The target was a DUF4376 domain-containing protein from an unclassified Methylobacterium.

Target sequence: MAYAYEAHLAAEAGGTTWDGWAVAVNERALTRTLSEVTATLLDARKDSDPWTFADGVDRPLTNDRLKVLSLQIRRHIGVCLAVYNQVAAGIGAGAITTAEVDGAFADVDAIVLKAAS

Starting minibinder sequence: DLDILFDFLFRQPSLSPAQRARLERAIRAWRRARRRGSGRPARREFSPAFYYLVFVVLDILEALKLI

Backbone model:
């Protein structure tokens, strides 16, 4: 249980990739994502406004692209949660090793990419 | 501050009772986890309740066609 829980947290916090750029998925990044989405919904964010990617570089991000990026973040969190639930059920049944936990979470990026296509 | 976003969502006429209950539960869980958080290691401050709240919010926004 503890191993799978820590693997889940590591996969979530490891970030995702969108349009070739590394995107952080930590509490600060998620707070900013929600703040910028809110500003977009209230017509207070401009298409020239930047976004800071995981490499620390600010790049312009239009409001429409911010919406797409936020959906990528949602998919990442959702896939990580789905993998954790499957792994936790397997541990409860006594049927899964730490190597199998690692293997399950190694697939997250591929699952997210496939869902985005 | 996230309260602005929550107020915005709760005012949406298309927000279903199920979506409202889901959002309220996620917010309550996050606020509860925040109150307990002092003294923990930094990595344990990545609250599962907050990640789930973000997921719920974005899921509802997509379902309402707002994103």
């Amino acid at each position: 249980m503890a191993y799978a829980y820590e693997a889940h947290l590591a996969a979530e916090a490891g970030g995702t990739t969108w349009d070739g750029w590394a995107v952080a998925v930590n509490e600060r990044a998620l707070t900013r994502t929600l703040s910028e989405v809110t500003a977009t919904l209230l017509d207070a964010r401009k298409d020239s406004d930047p976004w800071t990617f995981a490499d620390g570089v600010d790049r312009p991000l239009t409001n429409d692209r911010l919406k797409v990026l936020s959906l990528q973040i949602r998919r990442h969190i959702g896939v990580c949660l789905a993998v954790y639930n499957q792994v936790a059920a397997g541990i409860g049944a006594g049927a899964i090793t730490t190597a199998e936990v690692d293997g399950a979470f190694a697939d997250v990026d591929a699952i997210v990419l496939k869902a985005a296509s | 501050d996230l309260d602005i976003l929550f107020d915005f969502l709760f005012r949406q006429p298309s927000l279903s009772p199920a979506q409202r209950a889901r959002l309220e539960r996620a917010i309550r869980a996050w606020r509860r986890a925040r109150r307990r958080g002092s003294g923990r290691p930094a990595r344990r401050e990545f609250s599962p309740a907050f990640y789930y709240l973000v997921f719920v919010v974005l899921d509802i926004l997509e379902a309402l066609k707002l994103i």

All structures and effects on binding described here were computed, and none was measured by experiment.

## Round 1: E62Q/I67M

In the starting binder, E62 on helix 3 touched target L71 and formed a salt bridge with target R74, while the terminal I67 lay against target K67 and L71. E62Q/I67M was predicted to be neutral and was not kept. Glutamine replaced the salt bridge with a hydrogen bond, and methionine preserved the terminal contacts, suggesting that position 62 did not need a charge.

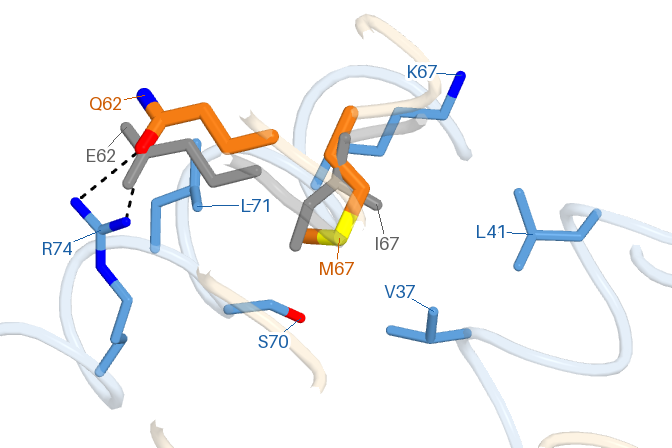
E62Q/I67M near target K67, L71 and R74, with old side chains in gray, new ones in orange and target residues in blue. Each close-up shows one of several predicted models, with close polar atoms joined by dashes; some don't hold up in repeat predictions, and the text doesn't count them.

## Round 2: P48F/Y51I

On helix 3, binder P48 contacted target Y5, and binder Y51 lay among target E12, V25, L30 and I77, hydrogen bonding to the V25 backbone. P48F/Y51I left predicted affinity about the same. Isoleucine retained only E12 and I77, whereas phenylalanine reached target Y5, H8, L81 and Y84, so gains at one position may have offset losses at the other.

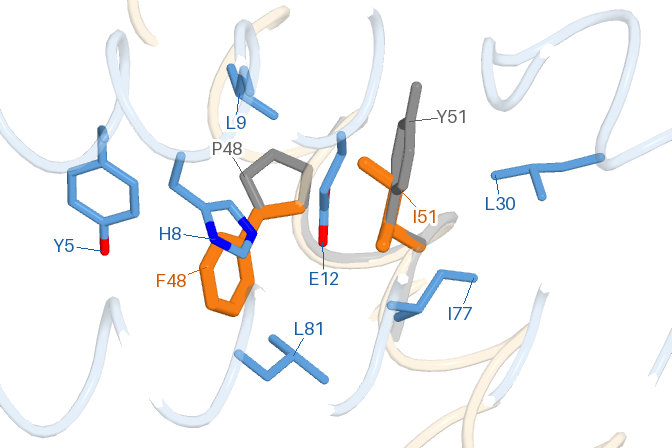
P48F/Y51I with target Y5, H8, E12, I77 and L81.

## Round 3: F8Y/L23F

Binder F8 on helix 1 rested on target L41 and L42, while L23 on helix 2 had no consistent partner in the target. Predicted binding was essentially unchanged by F8Y/L23F. Tyrosine covered the same leucines, probably because it kept the aromatic ring, and F23 stayed out of the interface.

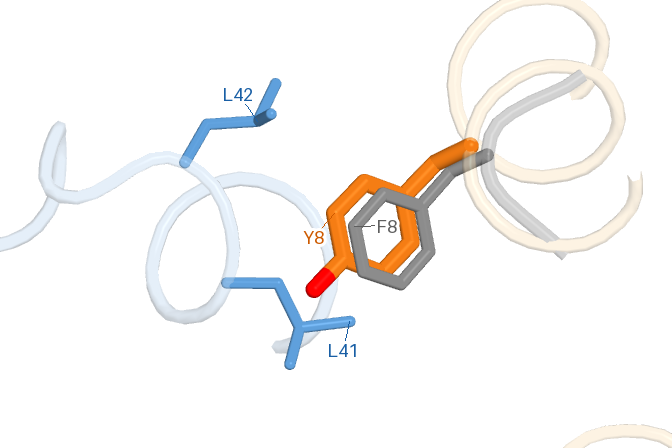
F8Y beside target L41 and L42.

## Round 4: F46Y/Y52I

These helix 3 substitutions replaced F46, which touched target A13, and Y52, which made no lasting contact. Together they were predicted to be neutral. Y46 lay against target L9 instead, and I52 met target L81, but these hydrophobic contacts apparently offered no net advantage.

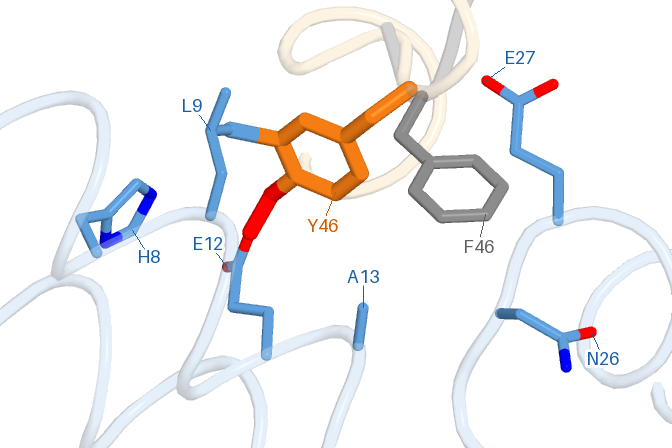
F46Y with target L9, E12 and A13.

## Round 5: Y51K/I67T

Y51K/I67T removed the binder's ring from among target E12, V25, L30 and I77 and changed the terminal residue beside target K67 and L71. Predicted affinity fell. K51 formed a salt bridge with E12 but gave up the hydrophobic contacts and the backbone hydrogen bond, while T67 kept its neighbors. A charge in a partly nonpolar site or a more polar terminus could each have been costly.

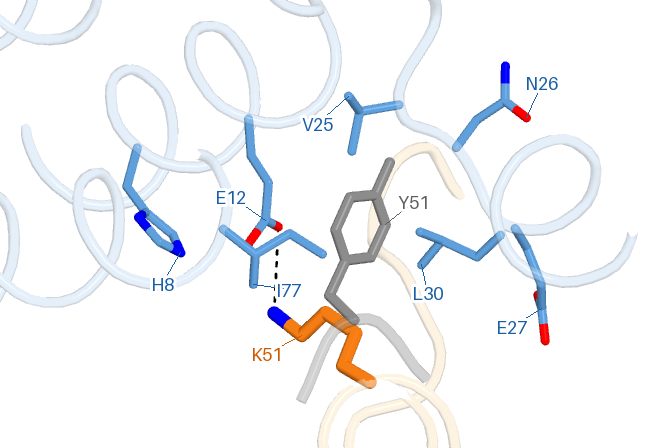
Y51K among target E12, V25, L30 and I77.

## Round 6: E62T/I67V

The starting sequence, still the best design so far, held E62 against target L71 and R74, and I67 against target K67 and L71. With E62T/I67V it was predicted to bind about as tightly as before. Threonine touched both of its predecessor's partners and hydrogen bonded to R74, and valine maintained the terminal contacts. A polar group at 62 and a nonpolar one at 67 again seemed sufficient.

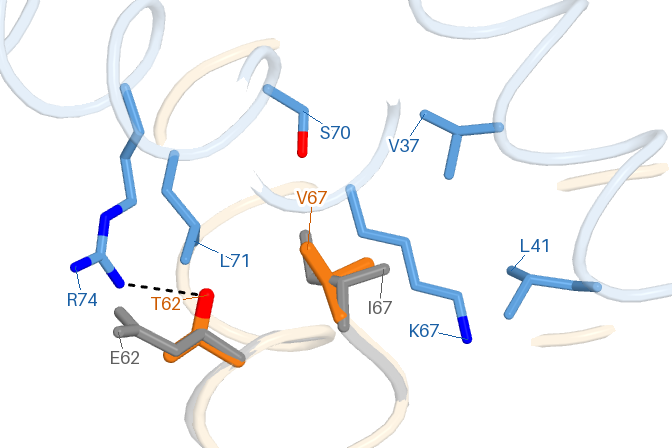
E62T/I67V beside target K67, L71 and R74.

## Round 7: S47H/Y52M

Binder S47 on helix 3 used its backbone to hydrogen bond to target E27, whereas Y52 had no regular partner. S47H/Y52M had no appreciable effect on predicted affinity. Histidine contacted target L9 and hydrogen bonded to target E12, and methionine grazed target L81. One polar interaction had probably been exchanged for another of similar value.

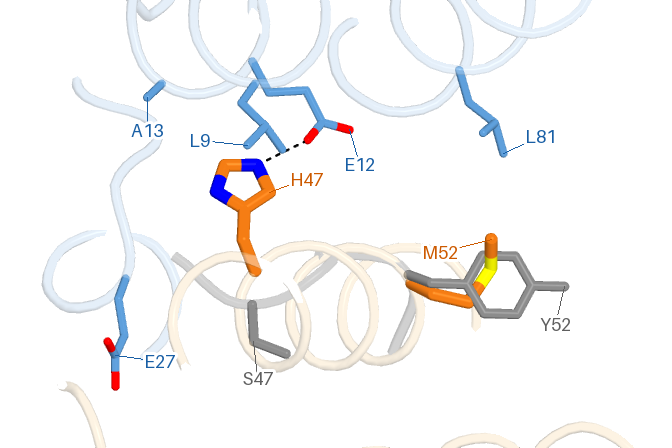
S47H/Y52M with target L9, E12, E27 and L81.

## Round 8: F50Y/L58M/L66Q

On helix 3, binder F50 covered target E27, L30 and T31, and binder L58 met target L34, S70 and R74. L66 in the binder's tail only brushed target L41 and K67. The three substitutions together were predicted to be neutral. Y50 added hydrogen bonds to T31 and contact with L34, but M58 lost L34 and Q66 remained peripheral. Helix 1 also lost contacts with target T38 and L42, perhaps canceling any gain.

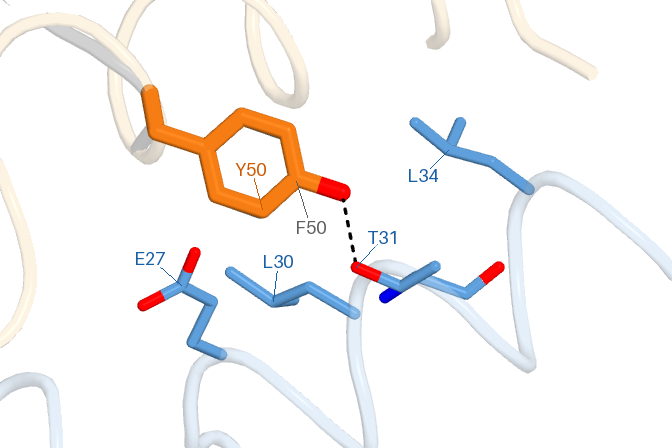
F50Y against target E27, L30, T31 and L34.

## Round 9: L2H/F46Y

L2, in the binder's N-terminal loop, touched target L34, and binder F46 touched target A13. L2H/F46Y was predicted to improve binding and became the best design so far.

H2 reached target T31 as well as L34, while Y46 lay against target L9 and E12 and hydrogen bonded to E12. Binder F50 and V57 also gained contact with L34. Both new side chains combine a ring with a polar group, which may have suited these mixed surfaces. F46Y had brought no gain in round 4, hinting at a role for H2, but neither substitution was tested alone.

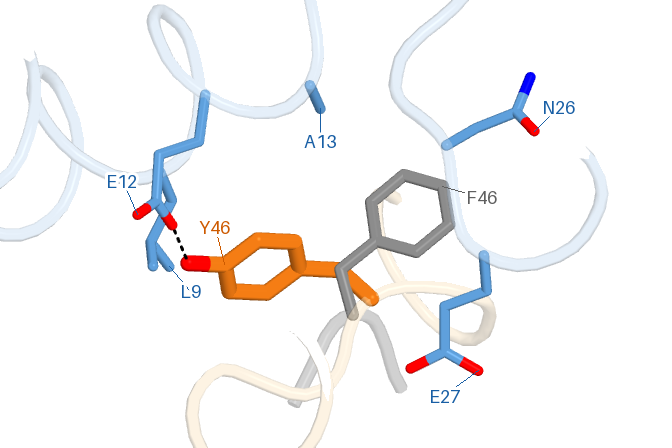
F46Y near target L9, E12, A13 and E27.

## Round 10: E45R/Y51K

In the new design, helix 3 residue E45 skimmed target E27, and binder Y51 contacted target E12, V25, N26, L30 and I77. E45R/Y51K was predicted to impair binding. R45 remained marginal, and lysine again paired with E12, keeping I77 but losing the other partners. As in round 5, the salt bridge may not have repaid the cost of drawing a charge away from water.

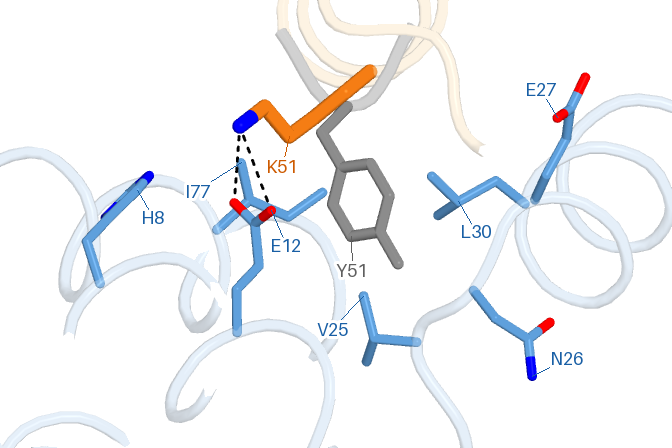
Y51K with target E12, V25, N26, L30 and I77.

## Round 11: R43I/Y51F/E62L

Along the binder's helix 3, R43 had no persistent target contact, Y51 hydrogen bonded to the backbone of target V25, and E62 paired with target R74. Predicted affinity decreased with R43I/Y51F/E62L. I43 stayed clear of the target, and F51 and L62 kept their neighbors but lost the polar bonds. Leaving polar target groups beside purely nonpolar side chains was a plausible cause, although the effects could not be separated.

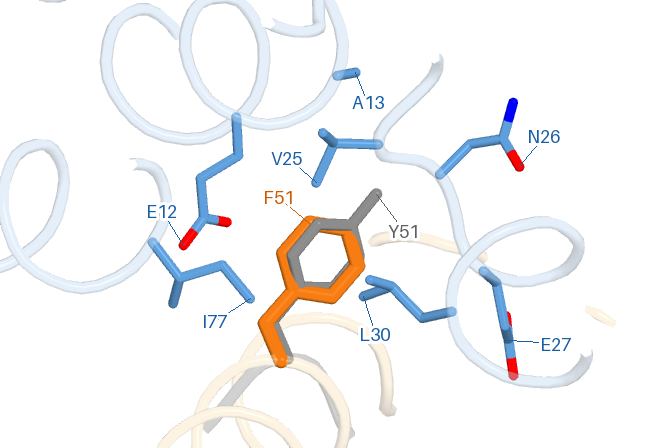
Y51F among target E12, V25, N26, L30 and I77.

## Round 12: F8L/R43V/Y46W

Binder F8 now touched target L41, binder R43 had no partner, and binder Y46 engaged target L9 and E12. F8L/R43V/Y46W was predicted to be neutral, so the round 9 design was retained. L8 shifted to target L42, W46 moved to target E27, and V43 remained free. The hydrogen bond from position 46 to E12 therefore appeared replaceable.

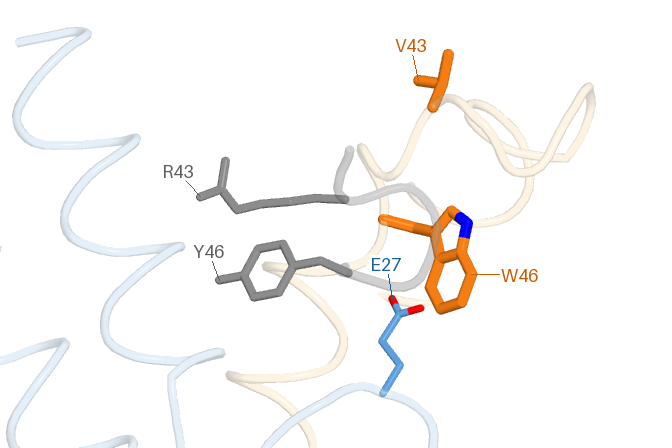
R43V/Y46W with target E27, the old binder superimposed on the new pose.

## Round 13: D1S/F55H

The binder's first residue, D1, made no sustained contact, while F55 on helix 3 lay over target R74, I77 and G78. Predicted affinity rose with D1S/F55H, and both substitutions were carried forward. Histidine stayed against R74 and I77 and added a hydrogen bond to the R74 backbone. Because S1 remained outside the interface, the more polar ring at 55 was the likelier contributor, though it was not isolated.

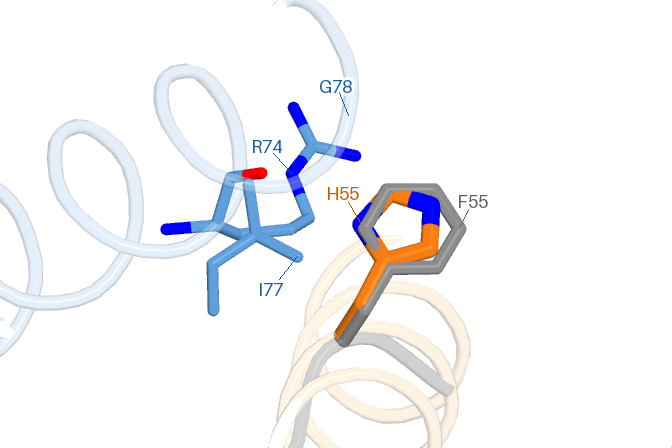
F55H beside target R74, I77 and G78.

## Round 14: V54I/I67A

Binder V54 sat on helix 3 against target L30 and L34, and binder I67 still met target K67 and L71. The V54I/I67A variant was predicted to bind far more weakly.

I54 added contact with target I77, but A67 lost L71 and scarcely reached K67, and binder L61 parted from target L41. Since methionine and valine had been tolerated at 67, alanine was possibly too small to anchor the terminus. The larger residue at 54 could also have crowded the center of the interface.

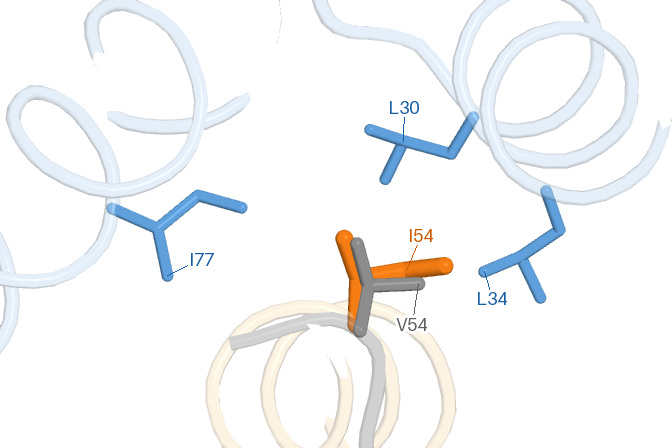
V54I with target L30, L34 and I77.

## Round 15: P41R/P48S/Y51S

On the binder's helix 3, P41 had no stable target contact and P48 lightly touched target Y5 and L9. Binder Y51 still occupied the site formed by target E12, V25, N26, L30 and I77. P41R/P48S/Y51S was predicted to be beneficial and gave a new best design so far.

S48 hydrogen bonded to target Y5, and S51 hydrogen bonded to E12 while still touching I77. Binder Y46 gained a hydrogen bond to target E27, and R41 stayed free. The large ring at 51 was thus dispensable in this setting. The new polar bonds may have compensated, and removing two prolines may have favored the helix, but no single substitution could be credited.

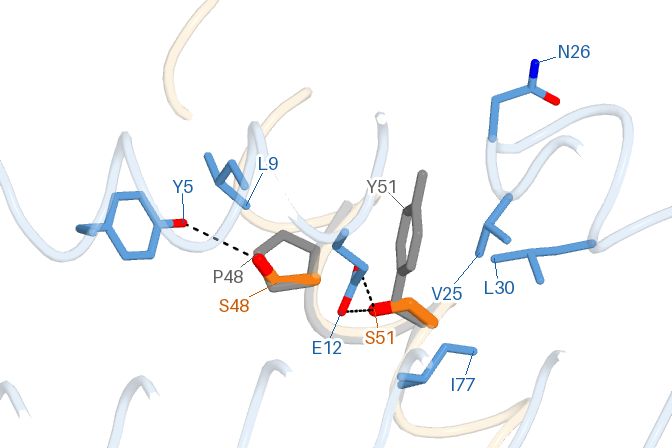
P48S/Y51S near target Y5, L9, E12 and I77.

## Round 16: H2L/Y46F

H2L/Y46F restored two starting residues, replacing H2, which touched target T31 and L34, and Y46, which now hydrogen bonded to target E27. The reversal was predicted to be deleterious. L2 no longer reached T31, and F46 touched E27 without a hydrogen bond. Binder F50 also lost L34, and binder H55 lost its bond to the target R74 backbone. This agreed with round 9, again without separating the two positions.

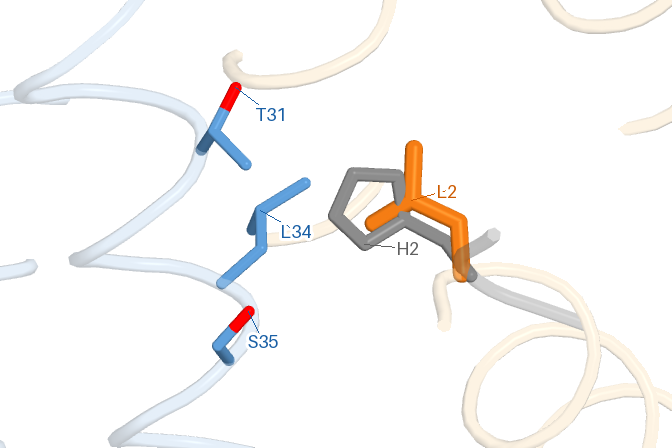
H2L beside target T31, L34 and S35.

## Round 17: A21R/I27V/H55Y

Binder A21 and I27 lay on helix 2, outside the interface, while binder H55 contacted target R74 and I77 and bonded to the R74 backbone. Predicted affinity held roughly level with A21R/I27V/H55Y. The helix 2 positions remained uninvolved, and tyrosine covered target R74, I77 and G78 without the hydrogen bond. That bond thus seemed inessential, and a ring bearing a polar group may have been what mattered.

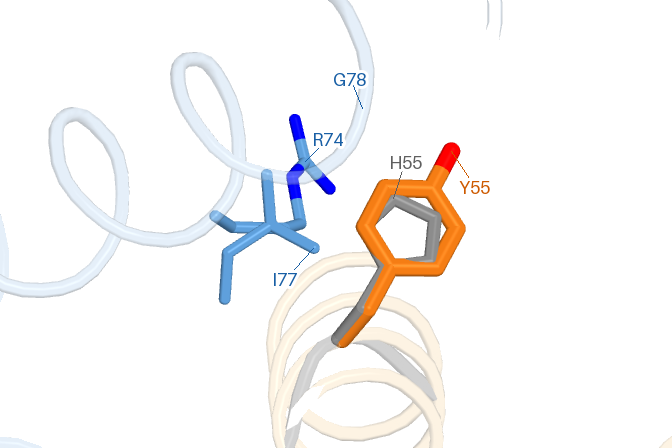
H55Y against target R74, I77 and G78.

## Round 18: E24R/R44A

Binder E24 on helix 2 had no regular target partner, whereas R44 on helix 3 formed a salt bridge with target E6 and touched target L9. E24R/R44A was predicted to be neutral and was not kept. R24 made no lasting contact, and A44 only grazed target Y5 and L9. The salt bridge probably contributed little, as is common when ion pairs compete with water.

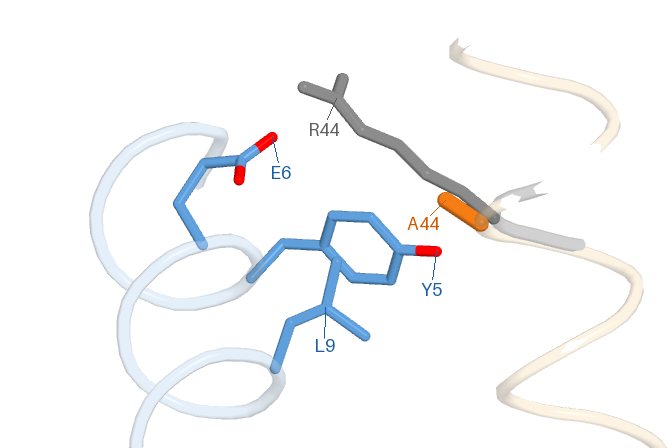
R44A with target Y5, E6 and L9.

## The final design

The best design overall came from round 15 and carried D1S/L2H/P41R/F46Y/P48S/Y51S/F55H. It was predicted to bind far more tightly than the start, and its interface was modeled with confidence.

Final sequence: SHDILFDFLFRQPSLSPAQRARLERAIRAWRRARRRGSGRRARREYSSAFSYLVHVVLDILEALKLI

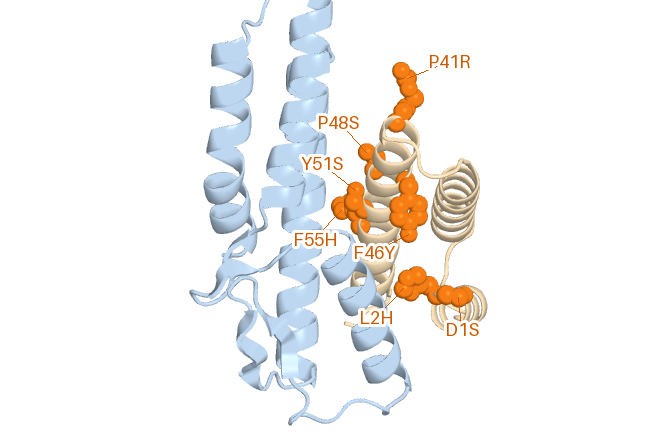
The final complex, with the target in pale blue, the binder in pale orange and side chains that differ from the start as orange spheres.

The predictions favored a binder whose helix 3 carried most of the interface, supported by helix 1 and both ends of the chain. Nonpolar binder residues F50, V54 and V57 together covered target L30, L34 and I77, while binder L5, F8 and L61 extended this surface over target T38 and L41. At binder position 67, isoleucine, valine or methionine suited target K67 and L71.

Around this hydrophobic center, the predictions favored polar side chains on the binder: histidine at 2 together with tyrosine at 46, serines at 48 and 51 (introduced with P41R) facing target Y5 and E12, and histidine or tyrosine at 55. Position 62 accepted glutamate, glutamine or threonine, each able to bond with target R74.

The predictions argued against lysine at 51, against stripping the polar groups from 51 and 62 together, and against returning 2 and 46 jointly to nonpolar residues. The largest predicted loss came from enlarging V54 while shortening I67 to alanine.